Minibinder design against a BTB domain-containing protein from Tylenchina

Target sequence, possibly one domain of the protein: MSEENNPPREATVSVLKDNGNKVILTISVPGLRRRRSIFKAFLNLFSKPSNPFRLSSNANFTTYTLTNGSLDFAVDVYESKDALREHSEIRQTYICKIDQFPTRINPEGATFELVEAASGNCYFLLTCIKLDNLHTNWKEFQNTHGTLDVAKI

Starting sequence of the 91-residue helical binder: SERARHIAMLKSFPSYEDILRALLEVGAARYPQSRPAVEELLEKFRRDPTQEGLAAQFEEYMERFVTDEEERREIPDDIAELRRLLAARDQ

The predicted pose of the binder on its target:
């Protein structure tokens, strides 16, 4: 069994907003690129809500599982090549695993999208609707415990 | 059906000039220094307001202002697809 591959790195998760009912998470994955040509951006001006597998020109999700209490994803970031082409060289794999959220969420109502900040950096946004404990603020929880994962406390 | 959506999008523009303007506005949002060239290229387009003139002015814009190497490598394919979509729009 070979172990020469780059080990996976953890994606950075931050709470962008918690308004009581809804939580918005930013998930930073260095090196993500939006589908980039001006022409392709023009063709997407009126696009419907994004599918993560379609939004990034250089990344491919190998795992994405969201439950009412957990998140588990893995994404391969490629060198500057289109990730939808058959084989290309992986620059780095990023993982995000939260075994137990501070509250339950509705996974069927959640949205996951790629956004580009004014700096040009790309992030994933995960918007979740809380199902219980609406007074539990995830931003305060993370500040207090250093994690969103109850299982790590 | 993705191709059909793109053709329908192009049909929603009243003219080739409006299509070119929208393409150049996407470019100018990404490359603000290109803003003066938008009206310059639209004026050049008005002297040859054909499908070919549209493709030529958009190609000139991209060659002048696109700096990303991978994006530059896509220019020929993007122009070819633009021409195909415009031809399909007109049928």
């Amino acid at each position: 069994m070979s172990e020469e591959n780059n080990p996976p790195r953890e994606a950075t998760v931050s709470v962008l907003k918690d308004n009581g009912n809804k939580v918005i998470l930013t998930i930073s994955v260095p090196g993500l690129r939006r589908r980039r040509s001006i022409f392709k951006a023009f063709l997407n001006l009126f696009s419907k809500p994004s599918n993560p597998f379609r939004l990034s020109s250089n990344a491919n999700f190998t795992t994405y599982t969201l439950t009412n209490g957990s998140l588990d994803f893995a994404v391969d970031v490629y060198e500057s090549k289109d990730a939808l082409r058959e084989h290309s060289e992986i620059r780095q794999t990023y993982i995000c695993k939260i075994d137990q959220f501070p509250t339950r969420i509705n996974p069927e109502g959640a949205t996951f999208e790629l956004v580009e900040a004014a700096s040009g950096n790309c992030y994933f946004l995960l918007t979740c609707i809380k199902l219980d404990n609406l007074h539990t603020n995830w931003k305060e929880f993370q500040n207090t415990h250093g994690t969103l994962d109850v299982a790590k406390i | 059906s993705e191709r059909a959506r793109h053709i329908a999008m192009l049909k929603s523009f009243p003219s080739y000039e409006d299509i070119l303007r929208a393409l150049l506005e996407v470019g100018a949002a990404r490359y603000p220094q290109s803003r003066p060239a938008v009206e310059e290229l639209l004026e050049k387009f008005r002297r040859d307001p054909t499908q070919e003139g549209l493709a030529a002015q958009f190609e000139e814009y991209m060659e002048r202002f696109v700096t990303d190497e991978e994006e530059r490598r896509e220019i020929p394919d993007d122009i070819a697809e633009l021409r195909r979509l415009l031809a399909a729009r007109d049928q």

The site centres on a short target helix, Ile38 to Asn44, which offers the hydrophobic Ile38, Phe39, Phe42 and Leu43. An arginine-rich loop precedes it, and a loop running through Phe46, Ser47 and Ser50 follows. All structures and outcomes here are computed, and no affinity has been measured. Each step alters the current lead, at first the starting design, and is compared with it. Substitutions are always in the binder.

With threonine in place of Asp68 and leucine in place of Asp78, the modelled interface is plausibly less stable. Loop residue Asp68 pairs with target Arg33, while Asp78 in helix 5 hydrogen-bonds to target Ser37, pairs with Lys40 and rests against Phe39. The variant cannot be placed reliably, perhaps because neither replacement can form those salt bridges.

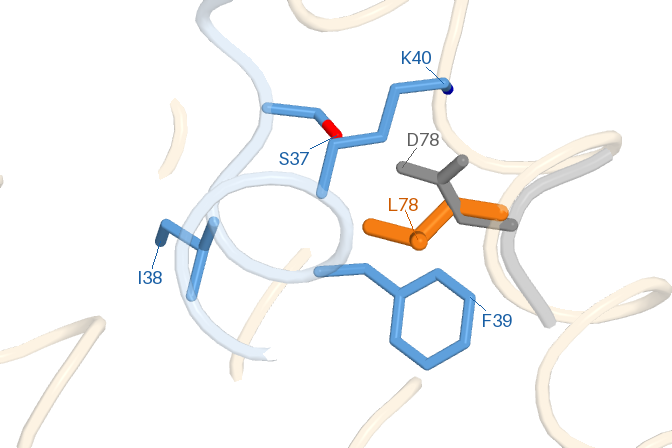
Leucine in place of Asp78 near target Ser37, Phe39 and Lys40, overlaid on the lead's pose, with the old side chain gray, the new one orange and target residues blue. These views use one predicted model apiece and draw its polar contacts as dashes; a bond that most other predictions lack is treated as absent in the text.

In this model, glutamine in place of Val38 and asparagine in place of Leu82 appear to leave the binder better at binding. Position 38, in helix 3, makes no lasting contact either way, and position 82, in helix 5, still lies against target Phe39. Elsewhere, binder Arg5 gains a hydrogen bond to target Asn44 and binder Glu74 a salt bridge to target Arg35, while binder Arg30 loses a backbone hydrogen bond. The benefit may be indirect, and the variant becomes the current lead.

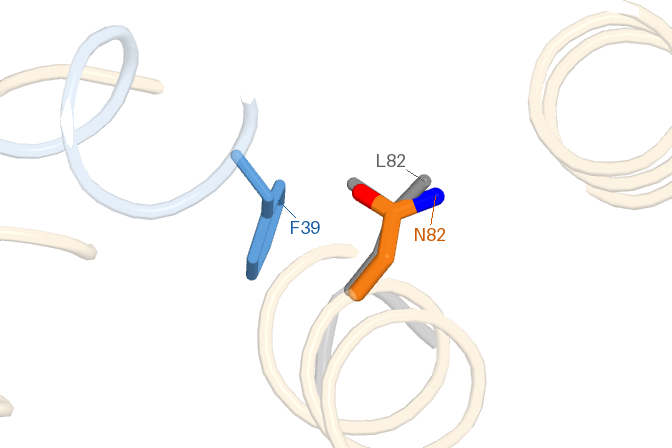
Asparagine in place of Leu82 beside target Phe39, with the earlier binder overlaid on the new pose.

The next step puts glutamine in place of Phe13 and histidine in place of Phe58, and the predicted verdict is a severely impaired binder. Phe13, in a loop, meets target Phe42 and Phe46, and Phe58 in helix 4 meets target Phe39. Polar side chains probably suit these aromatic surfaces poorly, and no dependable binding mode emerges.

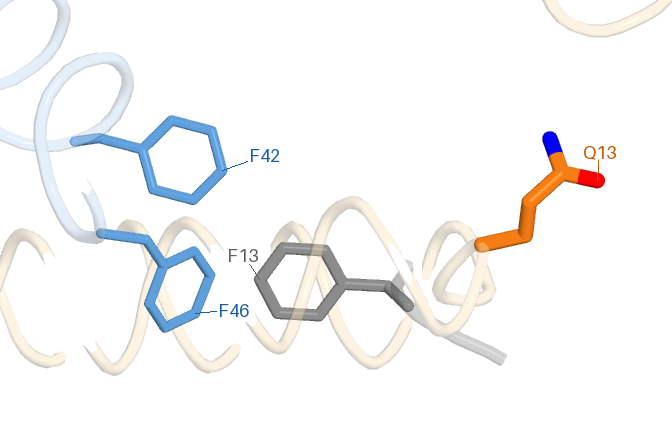
Glutamine in place of Phe13 near target Phe42 and Phe46, overlaid on the lead's pose.

With asparagine in place of Asp78 and leucine in place of Asn82, predicted binding goes down sharply. Both positions still touch target Phe39, but Asn78 loses the bonds to target Ser37 and Lys40. This suggests that the aspartate's charge matters, although restoring Leu82 may also contribute.

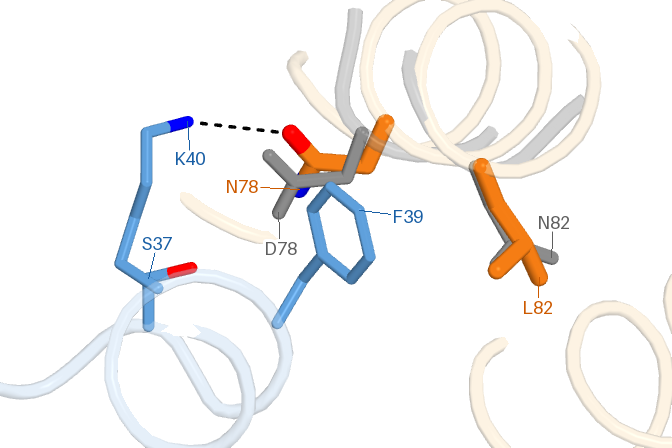
Asparagine in place of Asp78 and leucine in place of Asn82 near target Ser37, Phe39 and Lys40, with the earlier binder overlaid on the new pose.

Under lysine in place of Glu2 and isoleucine in place of Leu85, computed affinity falls steeply. Glu2 in helix 1 only grazes target Pro49, whereas Leu85 in helix 5 covers target Phe39 and Leu43. The variant's position is uncertain. Isoleucine branches nearer the backbone and may fit less well, or the reversed charge may be responsible.

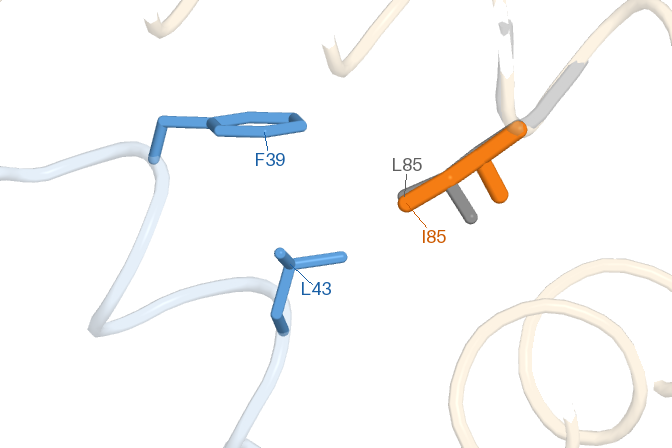
Isoleucine in place of Leu85 near target Phe39 and Leu43, overlaid on the lead's pose.

As a result of glutamate in place of Arg73 and leucine in place of Glu81, both in helix 5, some predicted affinity is lost. Leu81 keeps the contact with target Phe39, but Glu73 gives up the salt bridge to target Asp82, which would be expected to repel it. The binder shifts, losing the links from its Arg5 to target Asn44 and from its Glu74 to target Arg35.

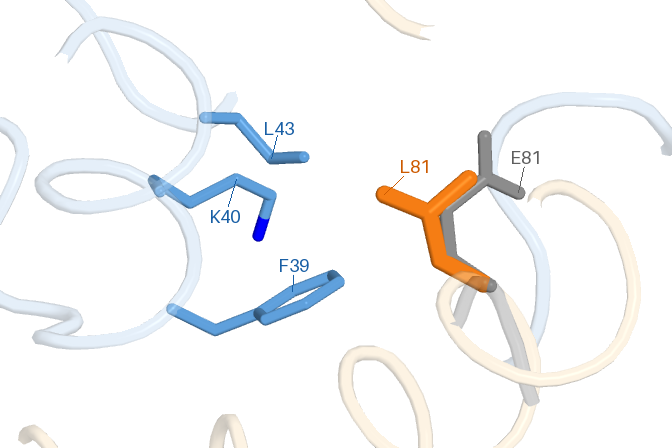
Leucine in place of Glu81 near target Phe39, Lys40 and Leu43, with the earlier binder overlaid on the new pose.

The modelled interface with proline in place of Glu70 and arginine in place of Glu71 is plausibly far less stable. In helix 5, Glu70 only brushes target Ser57 and Lys81, but Glu71 lies along target Arg36 and Ser37 and hydrogen-bonds to the Ile38 backbone. No trustworthy complex results. Arginine may be unwelcome beside a basic loop, and proline could disturb the helix.

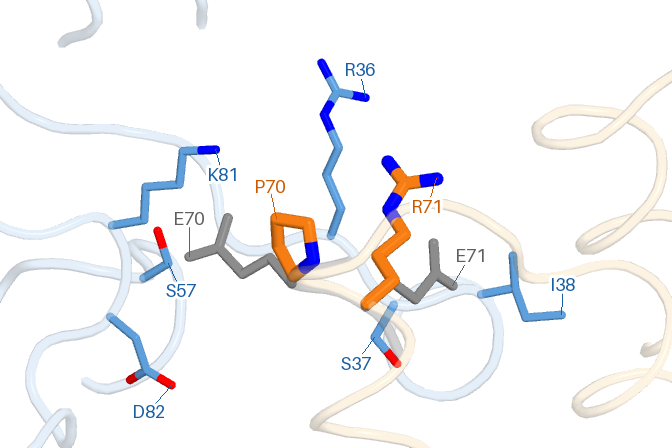
Proline in place of Glu70 and arginine in place of Glu71 near target Arg36, Ser37, Ser57 and Lys81, overlaid on the lead's pose.

In this model, tryptophan in place of His6 and histidine in place of Leu23 appear to leave the binder much worse at binding. His6 in helix 1 sits against target Leu43, and Leu23 in helix 2 against target Phe42. The variant finds no convincing placement, possibly because tryptophan is too bulky or histidine too polar here.

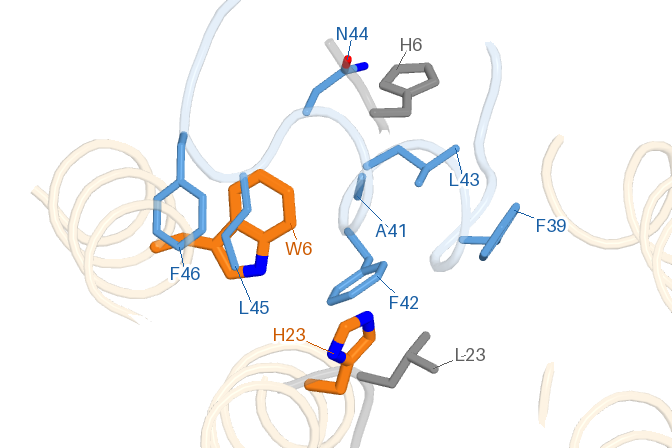
Tryptophan in place of His6 and histidine in place of Leu23 near target Phe39, Phe42 and Leu43, overlaid on the lead's pose.

For asparagine in place of Arg5 and tyrosine in place of Phe58, the computed verdict is a greatly impaired binder. Arg5 in helix 1 hydrogen-bonds to target Asn44 and Ser47, and asparagine is probably too short to do the same. Tyrosine adds a hydroxyl to a ring that meets target Phe39. The variant's placement is unresolved, so its contacts cannot separate these effects.

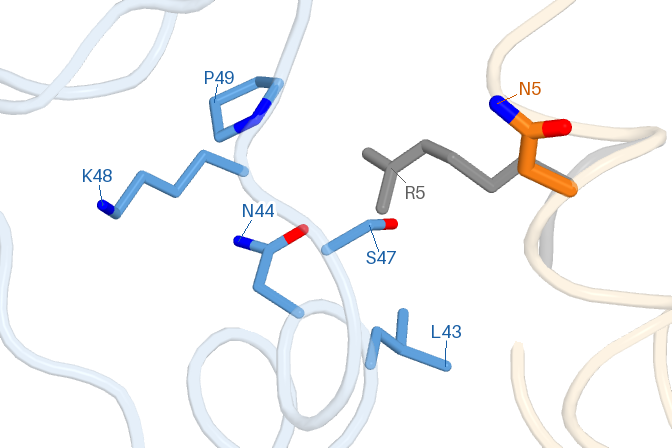
Asparagine in place of Arg5 near target Asn44 and Ser47, overlaid on the lead's pose.

With glutamate in place of Arg3 and phenylalanine in place of Leu24, predicted binding goes up. Neither position, in helices 1 and 2 respectively, holds a contact before or after. However, binder Glu2 now settles against target Pro49 and hydrogen-bonds to Ser50, including its backbone. A subtle repositioning of helix 1 could explain this. The variant becomes the current lead.

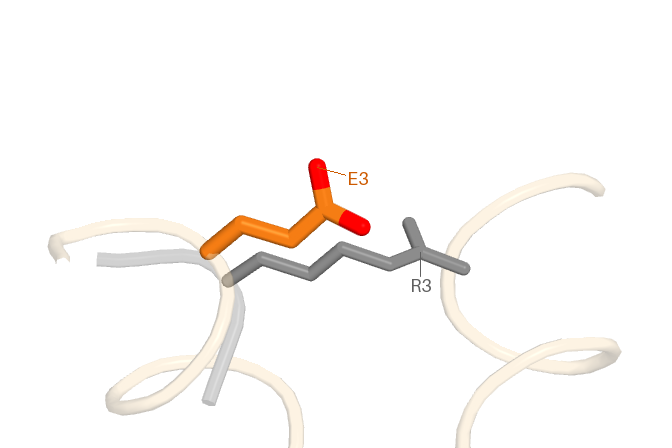
Glutamate in place of Arg3, with no target residue close enough to be drawn.

Under phenylalanine in place of Tyr61 and glycine in place of Glu74, expected affinity goes down. Position 61 in helix 4 loosens its contact with target Ile38, and Gly74 in helix 5 loses the salt bridge to target Arg35. Binder Glu2 also releases target Ser50. Glycine may cost helix stability as well as a charge pair.

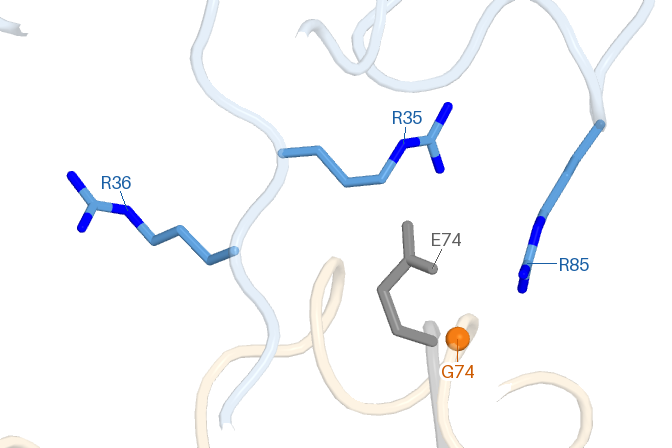
Glycine in place of Glu74 near target Arg35, Arg36 and Arg85.

As a result of valine in place of Glu2 and asparagine in place of Glu71, much predicted affinity is lost. Valine's side chain cannot hydrogen-bond to target Ser50, and the shorter, neutral asparagine may miss the target Ile38 backbone. Either loss could explain why the model cannot settle on a complex.

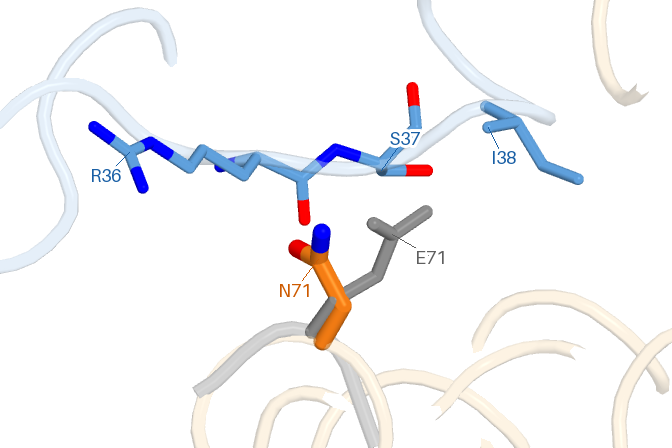
Asparagine in place of Glu71 near target Arg36, Ser37 and Ile38, overlaid on the lead's pose.

The modelled interface with threonine in place of Phe58 and phenylalanine in place of Tyr61 is plausibly more stable. Thr58 drops the contact with target Phe39, while Phe61 stays against target Ile38, where binder Val66 takes over from Met62. A smaller residue at 58 may let this corner repack, though the contacts do not fully explain the gain. Phe61 also appears in the weaker Gly74 variant, so its effect cannot be judged alone. This pair joins the current lead.

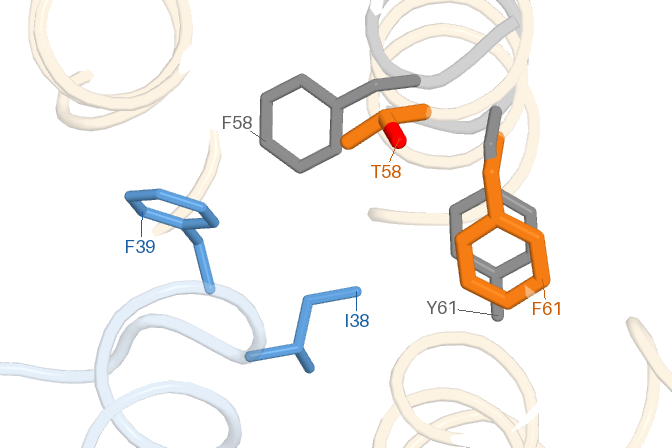
Threonine in place of Phe58 and phenylalanine in place of Tyr61 near target Ile38 and Phe39.

In this model, tryptophan in place of Arg5 and methionine in place of Arg73 appear to leave the binder far worse at binding. Trp5 leans on target Ser47 and Lys48 without arginine's hydrogen bonds, and Met73 touches target Lys81 instead of pairing with Asp82. Binder Glu2 also leaves target Pro49 and Ser50. Nonpolar contact seems a poor exchange for these polar links.

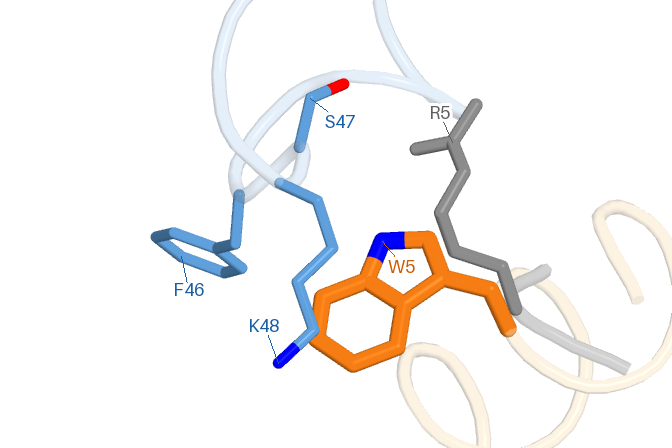
Tryptophan in place of Arg5 near target Phe46, Ser47 and Lys48, with the earlier binder overlaid on the new pose.

For arginine in place of His6 and glutamate in place of Arg30, the predicted verdict is a heavily impaired binder. Arg6 still touches target Leu43. In helix 2, Glu30 replaces a like-charge approach to target Arg36 with salt bridges to Arg34 and Arg36. That looks favorable, but binder Glu2 loses target Pro49 and Ser50, so a disturbance of helix 1 may outweigh it.

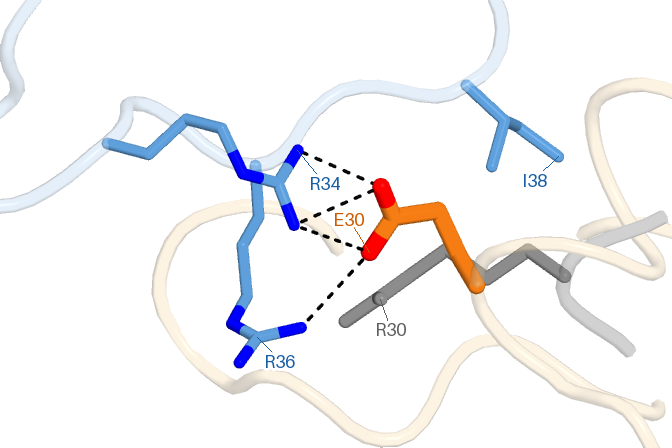
Glutamate in place of Arg30 near target Arg34, Arg36 and Ile38.

With methionine in place of Val66 and glycine in place of Glu71, computed binding drops a long way. Loop residue Val66 rests on target Ile38, where methionine may be too long, and glycine removes the side chain that runs along target Arg36 and Ser37. The variant has no well-defined position on the target.

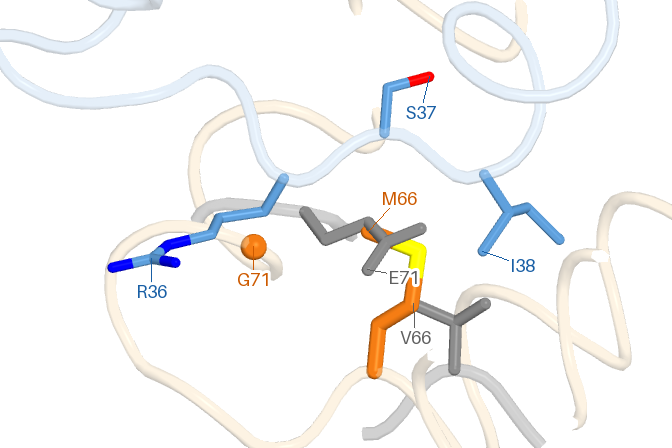
Methionine in place of Val66 and glycine in place of Glu71 near target Arg36, Ser37 and Ile38.

The best design overall carries Glu3, Phe24, Gln38, Thr58, Phe61 and Asn82. Its interface is modelled with confidence, and it is predicted to bind far better than the starting design.

Final sequence: SEEARHIAMLKSFPSYEDILRALFEVGAARYPQSRPAQEELLEKFRRDPTQEGLAAQTEEFMERFVTDEEERREIPDDIAENRRLLAARDQ

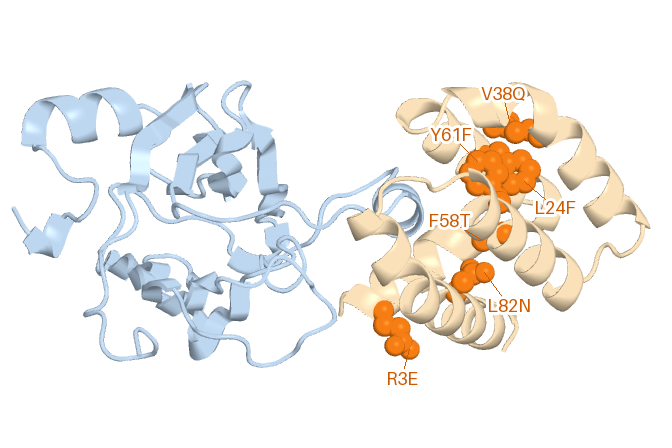
The final complex, with the target pale blue, the binder pale orange and side chains that differ from the start as orange spheres.

The predictions favor hydrophobic cover for the target's short helix. Binder Met9, Leu10, Phe13, Ile19, Ala22, Leu23 and Val26 surround target Phe42, while binder Val26, Tyr31, Phe61 and Val66 meet target Ile38. Binder His6 and Leu85 cover target Leu43. Position 58 does not need a ring, and position 82 accepts a polar amide beside target Phe39.

Around this core, the predictions favor charged side chains matched to specific partners. On the binder's helix 1, Glu2 reaches target Ser50, and Arg5 reaches target Asn44 and Ser47. On its helix 5, Glu71 binds the target Ile38 backbone, Arg73 pairs with target Asp82, Glu74 with target Arg35, and Asp78 and Glu81 with target Lys40. Because substitutions come in pairs, individual roles remain inferences. Even so, the models argue against removing or reversing these charges, putting polar residues against target Phe42, placing glycine or proline in helix 5, and adding salt bridges at the expense of the helix 1 contacts.